# Minibinder mutants against a Klebsiella LuxR-type regulator

The target is a LuxR C-terminal-related transcriptional regulator from Klebsiella, possibly a single domain of it.

Target sequence: MGPDPRNFNQRVSLGRNDLLIRTFPRYNIRLFTNDKWIEYLIKTGLRIVLIADRLAQPLALYWKHRCQQILSIIYTSDTRNEIERKIHLSFLGQKDGRGYRQKLSAQEVLVLDLLLAEKSVKEIAQELQMAEKRIYAIKLSLQNKMGGRGKLNIILSG

Starting binder: MKVMYDLDKPDSELSFLKLLQSLKVGDEIKIGGVKYIVKEVIELKKDKSDKYKVVVLTLEESENQ

This is the structural model for those sequences.
């Protein structure tokens, strides 16, 4: 039986310098469009490194910017030297500042969440109480950060 | 006996993501001359066939000071 993540701190003696590594898979990316997935990890107080597919980079960067405990993102495409550097610097407490301009905004994450739920632009506009033109603009910005329409479609199809 | 995974070997075909999926508590990973110990491994439930993992690493004292 796997442990309940909500009881993580009670099971494990956690050192200040321990490093928590969490996978960030694109196949269930909608899990990561709200804060429930990270709540229990934040309670550990540990430094966090995410392991992500490059296609999930803009969403992973959103979380790295938002959460001080997330120090770095190791991509599945990273070289061994890049992985070494990220792990070493994370154990030293150094936060990677790269990629800020590529991160999603909070509004882009909200729109992404509803697109992953297969909602139309009209439905998203109604739910977020925004004009449809504004939803199209946010979707275009999200699409550009993801690397184009084709890459966004890969994320949306799961 | 602990398993030692050495990522410094130049001909290693070891993928870091695949390594994380194989790790057990007590295993050691060597990266850049530094040894790390797996302190905890948690596999989380998911809605699809893909697995989520949380691995906690701690630092052994480095020999390359």
């Amino acid at each position: 039986m796997g442990p309940d993540p909500r009881n993580f701190n009670q099971r494990v003696s956690l050192g200040r310098n321990d490093l928590l590594i969490r996978t960030f898979p694109r196949y269930n990316i909608r899990l990561f469009t709200n804060d429930k997935w990270i709540e229990y990890l934040i309670k550990t107080g540990l430094r966090i490194v995410l392991i992500a597919d490059r296609l999930a980079q803009p969403l992973a960067l959103y979380w790295k910017h938002r959460c001080q405990q997330i120090l770095s993102i190791i991509y599945t495409s990273d070289t061994r030297n890049e992985i070494e550097r990220k792990i070493h610097l994370s154990f030293l407490g150094q936060k990677d500042g790269r990629g800020y301009r590529q991160k999603l905004s909070a509004q882009e994450v909200l729109v992404l969440d509803l697109l992953l739920a297969e909602k139309s632009v009209k439905e998203i506009a109604q739910e977020l109480q925004m004009a449809e033109k504004r939803i199209y603009a946010i979707k275009l910005s999200l699409q550009n950060k993801m690397g184009g329409r084709g890459k966004l479609n890969i994320i949306l199809s799961g | 006996m602990k398993v030692m995974y050495d990522l410094d070997k130049p001909d290693s075909e070891l993928s870091f993501l695949k390594l994380l999926q194989s790790l057990k508590v007590g295993d050691e990973i060597k990266i850049g001359g530094v040894k790390y110990i797996v302190k905890e491994v948690i596999e989380l439930k998911k809605d699809k066939s893909d697995k989520y993992k949380v691995v906690v690493l701690t630092l052994e004292e480095s020999e390359n000071q």

All structures and binding effects described here are computed predictions, not experimental measurements.

## Contacts with the target's R80–F91 helix

The first mutant combines Y36F and K53S. Binder Y36 packs against target I87 and F91 and hydrogen-bonds to H88, while binder K53 pairs its backbone with target T23. The mutant scores below the starting design and is dropped. The model cannot place it reliably. Losing the tyrosine hydroxyl may matter, but the two mutations are not separated.

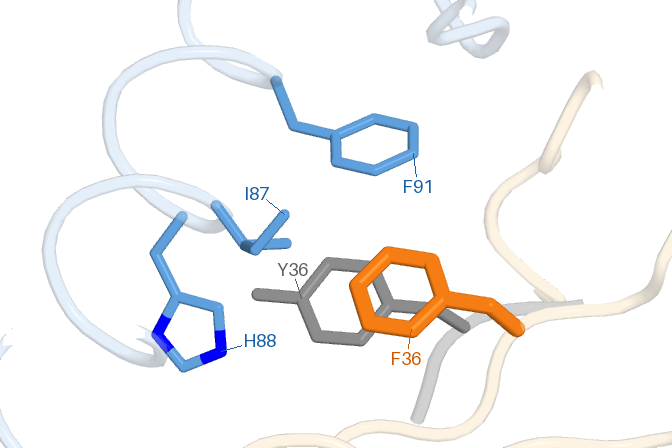
Y36F beside target I87, H88 and F91, with the old side chain gray, the new one orange and target residues blue. The close-ups each come from a single predicted structure, whose polar contacts are dashed; the description keeps to bonds found in a majority of the models.

L7Y replaces a binder loop leucine that only grazes target R80. It is expected to enhance affinity and becomes the running best. Y7 lies against R80 and hydrogen-bonds to it through the backbone, and binder strand 4 gains contacts with target N17, L20 and R22. A flat ring probably supports the long arginine side chain better than leucine does.

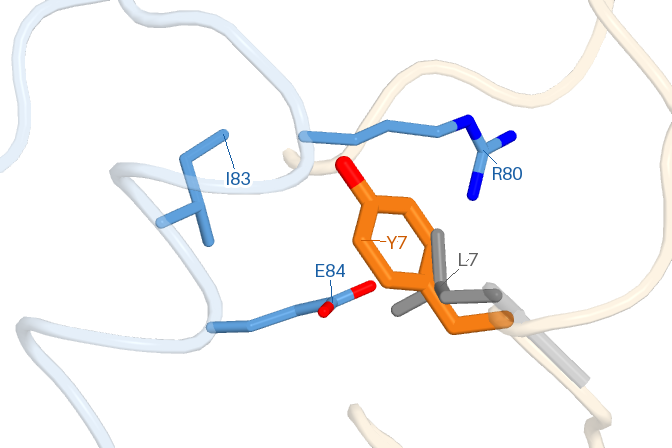
L7Y with target R80, I83 and E84.

Y7H and F16Y alter that ring and a helix 1 phenylalanine resting on target I51, I74, I83 and I87. By the model, this mutant is far less likely to bind, and its position on the target is uncertain. A hydroxyl among four isoleucines could be costly, as could a smaller, more polar ring beside R80.

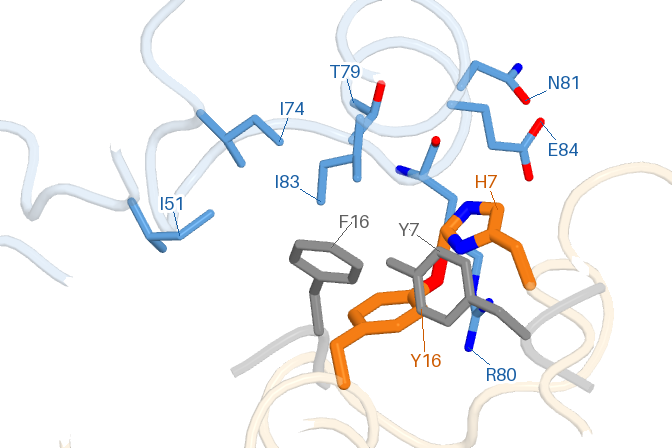
Y7H and F16Y laid onto the earlier pose, with target residues including I51, I74, R80 and I83.

## Around binder helix 1

L14D changes a loop residue whose backbone hydrogen-bonds to target R80. The mutant scores level with the running best and is not kept. D14 has no persistent target contact, which suggests that the bond is dispensable.

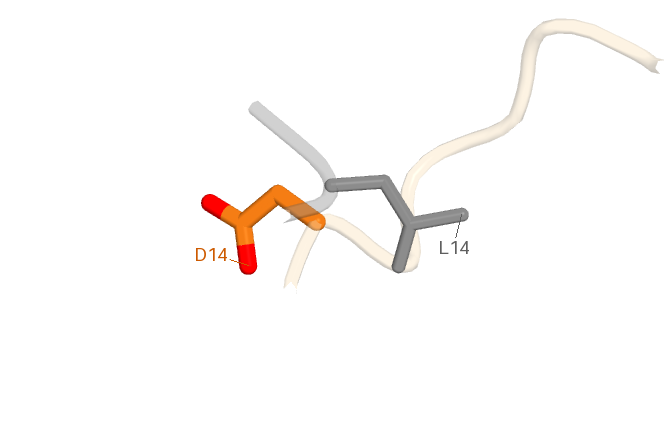
L14D, with no target residue near enough to draw.

In helix 1, L17Q replaces a leucine lightly touching target I51 and T76. Predicted affinity is about unchanged, and L17 stays. Q17 only brushes T76, so this position seems peripheral enough to accept a polar group.

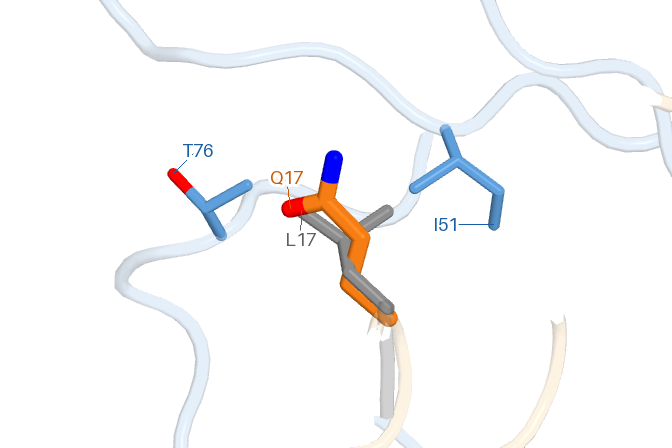
L17Q with target I51 and T76.

## The binder's sheet and loops

I31N affects a strand 2 isoleucine that sits against target E84. The mutant is expected to be a much weaker binder, and no dependable complex emerges. Asparagine is polar and less suited to strands, so it may disturb either the contact or the binder's own fold.

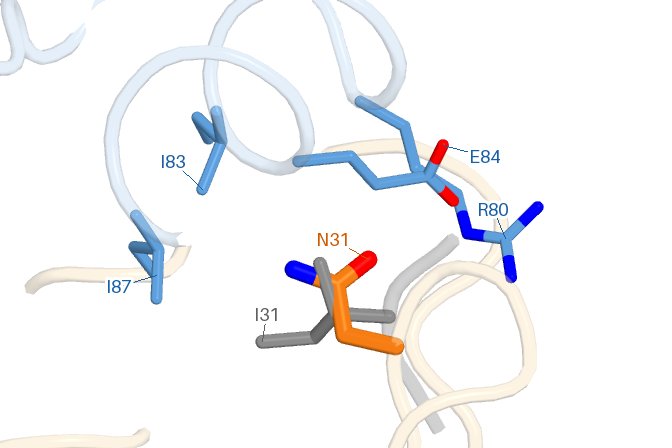
I31N with target R80, I83, E84 and I87.

The next mutant carries D8H and Y52T. Binder D8 lies near the similarly charged target E84, and Y52 leans on target P25. The score hardly moves, and neither mutation is retained. H8 skims R80 and E84, while T52 skims target R22, T23, P25 and Y27. Removing the like-charge pairing brings no evident gain in this combination.

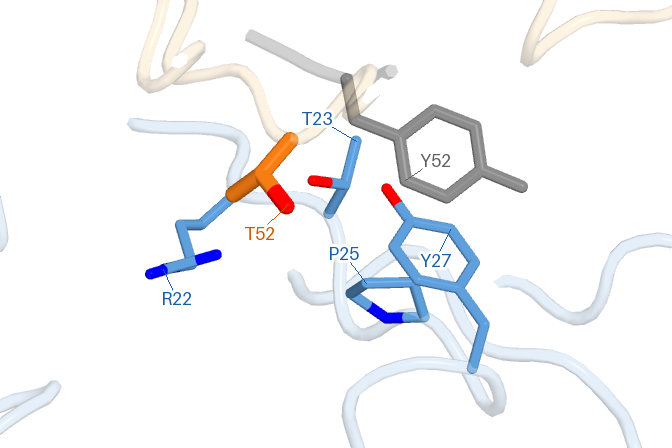
Y52T with target R22, T23, P25 and Y27, the old binder laid onto the new pose.

S49K and T58I change a loop serine just reaching target Y27 and a strand 4 threonine that hydrogen-bonds to target D18 and the N17 backbone. The pair scores far below the running best, with no trustworthy binding geometry. Isoleucine cannot make those side-chain hydrogen bonds, a plausible but unisolated cause.

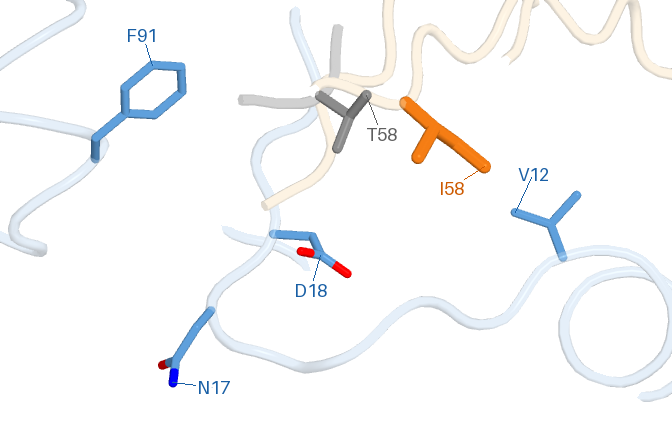
T58I with target V12, N17, D18 and F91.

K9A shortens a loop lysine with no lasting target contact. By the model, binding is about as likely as before, and K9 remains. Alanine also stays clear of the target, which probably explains the indifference.

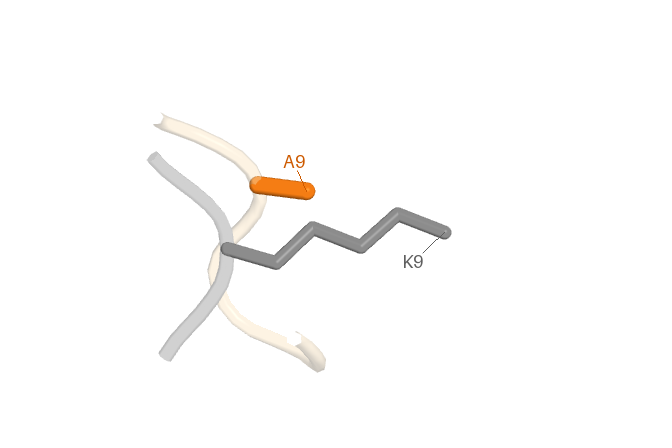
K9A, with no target residue within drawing range.

L14E revisits the binder leucine whose backbone bonds to target R80. Expected affinity is essentially the same, so the mutation is set aside. E14 meets R80 only faintly. As with aspartate, a negative charge here yields no salt bridge.

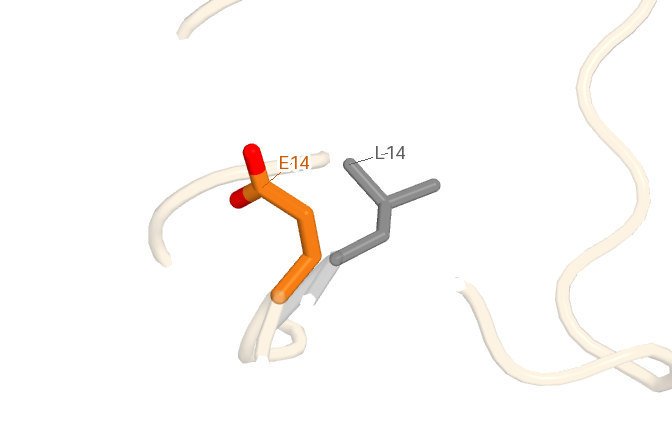
L14E, with no target residue close enough to show.

S49V and T58L again replace the serine near target Y27 and the threonine bonded to target N17 and D18. Together they are expected to reduce affinity. V49 now packs against Y27, but L58 makes only glancing contact with target R16, D18 and F91. Both mutants lacking the T58 hydroxyl fall behind, suggesting that it matters, although both also change position 49.

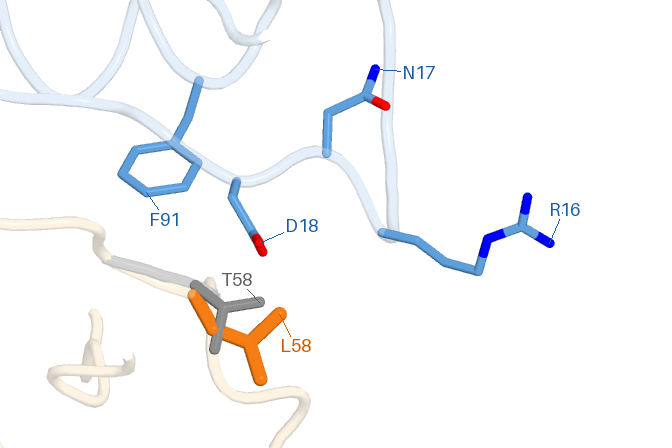
T58L with target R16, N17, D18 and F91.

Y36P and L59W alter two binder residues resting on target F91. Y36 also contacts target I87, and L59 pairs its backbone with target N17. This mutant scores far below the running best. P36 retains only F91, while W59 touches F91 and target L92 but loses the backbone pairing. Proline may distort strand 3, or tryptophan may displace the end of strand 4.

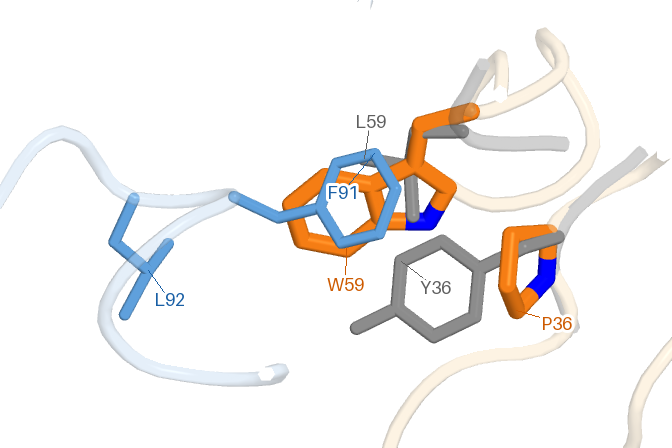
L59W and Y36P with target F91 and L92, the old binder laid onto the new pose.

Y7W and K39Y replace the ring on target R80 and a strand 3 lysine salt-bridged to target D18. Predicted binding is comparable, and neither is adopted. W7 keeps the R80 contacts and reaches target I83, while Y39 gives up the salt bridge and lies against target R11. The gains and losses may cancel.

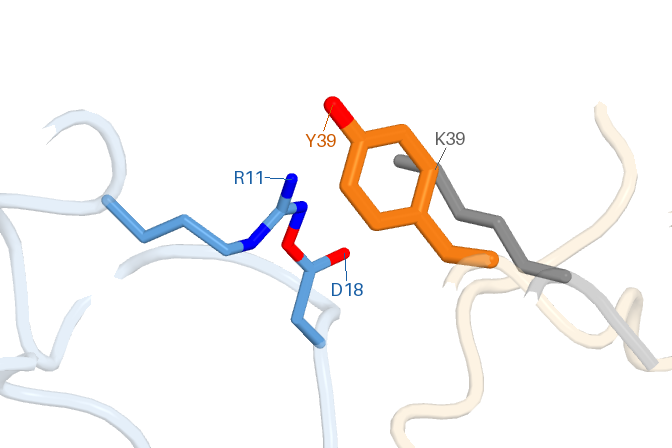
K39Y with target R11 and D18.

## Binder strand 4 and its neighbors

Q21L changes a helix 1 glutamine without a stable target contact, and V54I enlarges a valine lying on target L20 and R22. The mutant is expected to be a stronger binder and becomes the running best. L21 grazes target T23, and I54 keeps the same partners. Added nonpolar surface may improve the fit, but the contacts change too little to say which mutation helps.

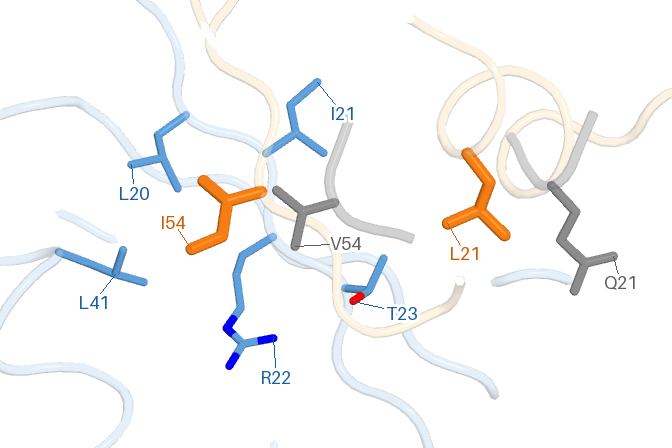
V54I and Q21L with target L20, I21, R22, T23 and L41.

Y36T accompanies L57Y. Binder Y36 covers target I87 and F91, while L57 contacts target I21 and F91 and pairs its backbone with L19. The mutant scores on a par with the running best and is not kept. T36 touches only F91, Y57 retains the pairing and I21, and binder F16 shifts toward target R80 and E84. Tyrosine at 36 is therefore not essential in this setting.

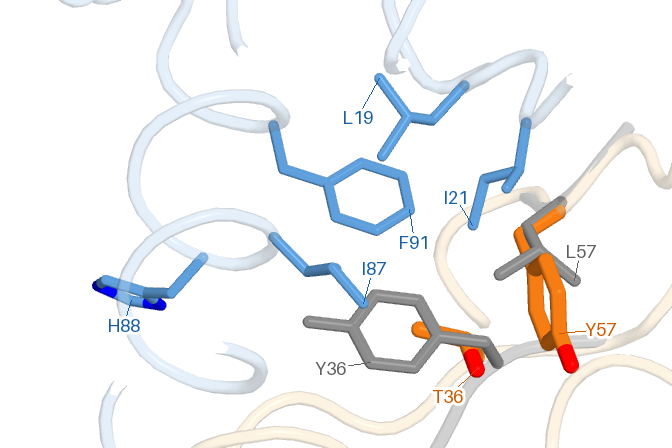
L57Y and Y36T with target L19, I21, I87, H88 and F91.

V34N and V55L replace one valine against target H88 and another backbone-paired with target I21. The model finds binding neither more nor less likely, so both valines stay. N34 loosens its hold on H88, while L55 keeps the pairing and adds side-chain contact with I21. These effects may offset each other.

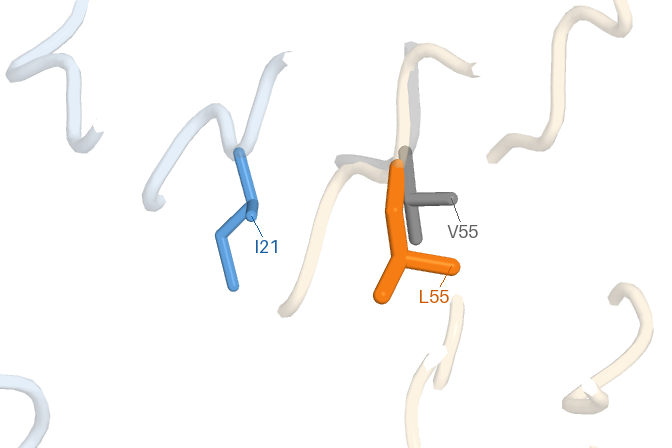
V55L with target I21.

In the mutant with S49K and Y52E, binder S49 now has no sustained target contact, whereas Y52 packs against target P25, N28 and L31 and hydrogen-bonds to N28. The mutant scores above the running best and replaces it. K49 stays off the target, E52 keeps P25 and the N28 bond, and binder D50 settles against target Y27. Glutamate may suit the vicinity of target R22, but no salt bridge appears and the contacts leave the gain largely unexplained. The tolerance of K49 here points toward T58I as the earlier liability.

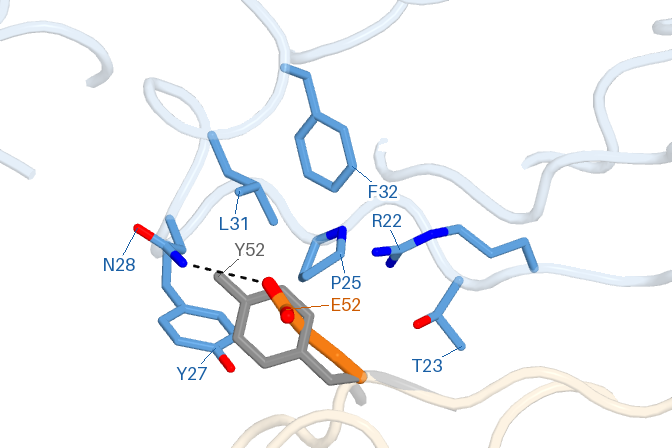
Y52E with target residues including R22, P25, Y27, N28 and L31.

I54V and L59N change the isoleucine on target L20 and R22 and the leucine that contacts target F91 and pairs with N17. Expected affinity shows little change, and neither is carried forward. V54 keeps both partners, while N59 keeps F91 but loses the pairing. This hints that the earlier gain does not depend on isoleucine at 54.

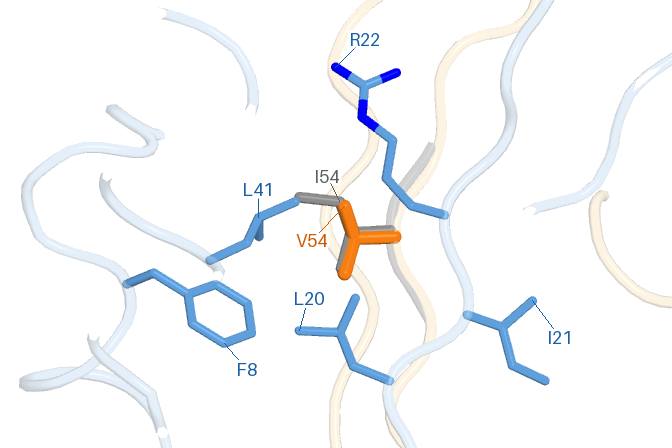
I54V with target F8, L20, I21, R22 and L41.

## The whole interface

The overall best design carries L7Y, Q21L, S49K, Y52E and V54I. It scores far above the start, and its interface is predicted with confidence.

Final binder: MKVMYDYDKPDSELSFLKLLLSLKVGDEIKIGGVKYIVKEVIELKKDKKDKEKIVVLTLEESENQ

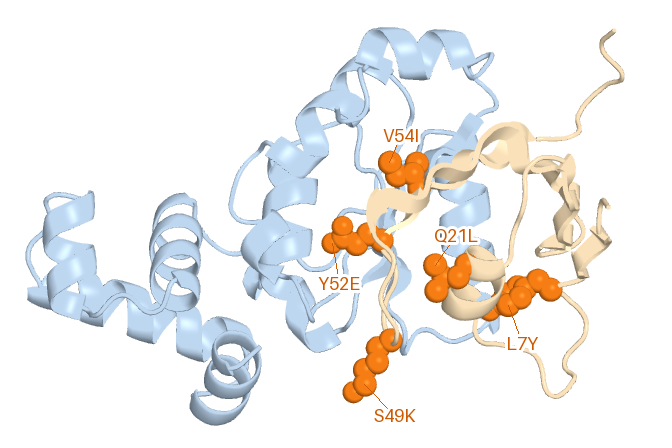
The final complex, with the target pale blue, the binder pale orange and side chains that differ from the start as orange spheres.

## What the target wants

The predictions favor a binder strand that extends the target's sheet, with binder positions 53, 55, 57 and 59 pairing with target T23, I21, L19 and N17. Branched nonpolar side chains at binder 54 and 56 cover target L20, and a hydroxyl at 58 suits target D18. Binder K39 and E40 complement target D18 and R11, though K39 appears replaceable.

On the neighboring surface, the model favors a large aromatic at binder 7 against target R80, and retains F16 against target I51, I74 and I83, and I31 against E84. Binder Y36 covers target I87 and F91 but allows some variation. The combinations Q21L with V54I and S49K with Y52E are favored as pairs, while binder positions 9, 14 and 17 tolerate the substitutions tried.

The clearest mutation to avoid is I31N. On evidence from double mutants only, the predictions also disfavor nonpolar replacements for T58, Y7H with F16Y, Y36F with K53S, and Y36P with L59W.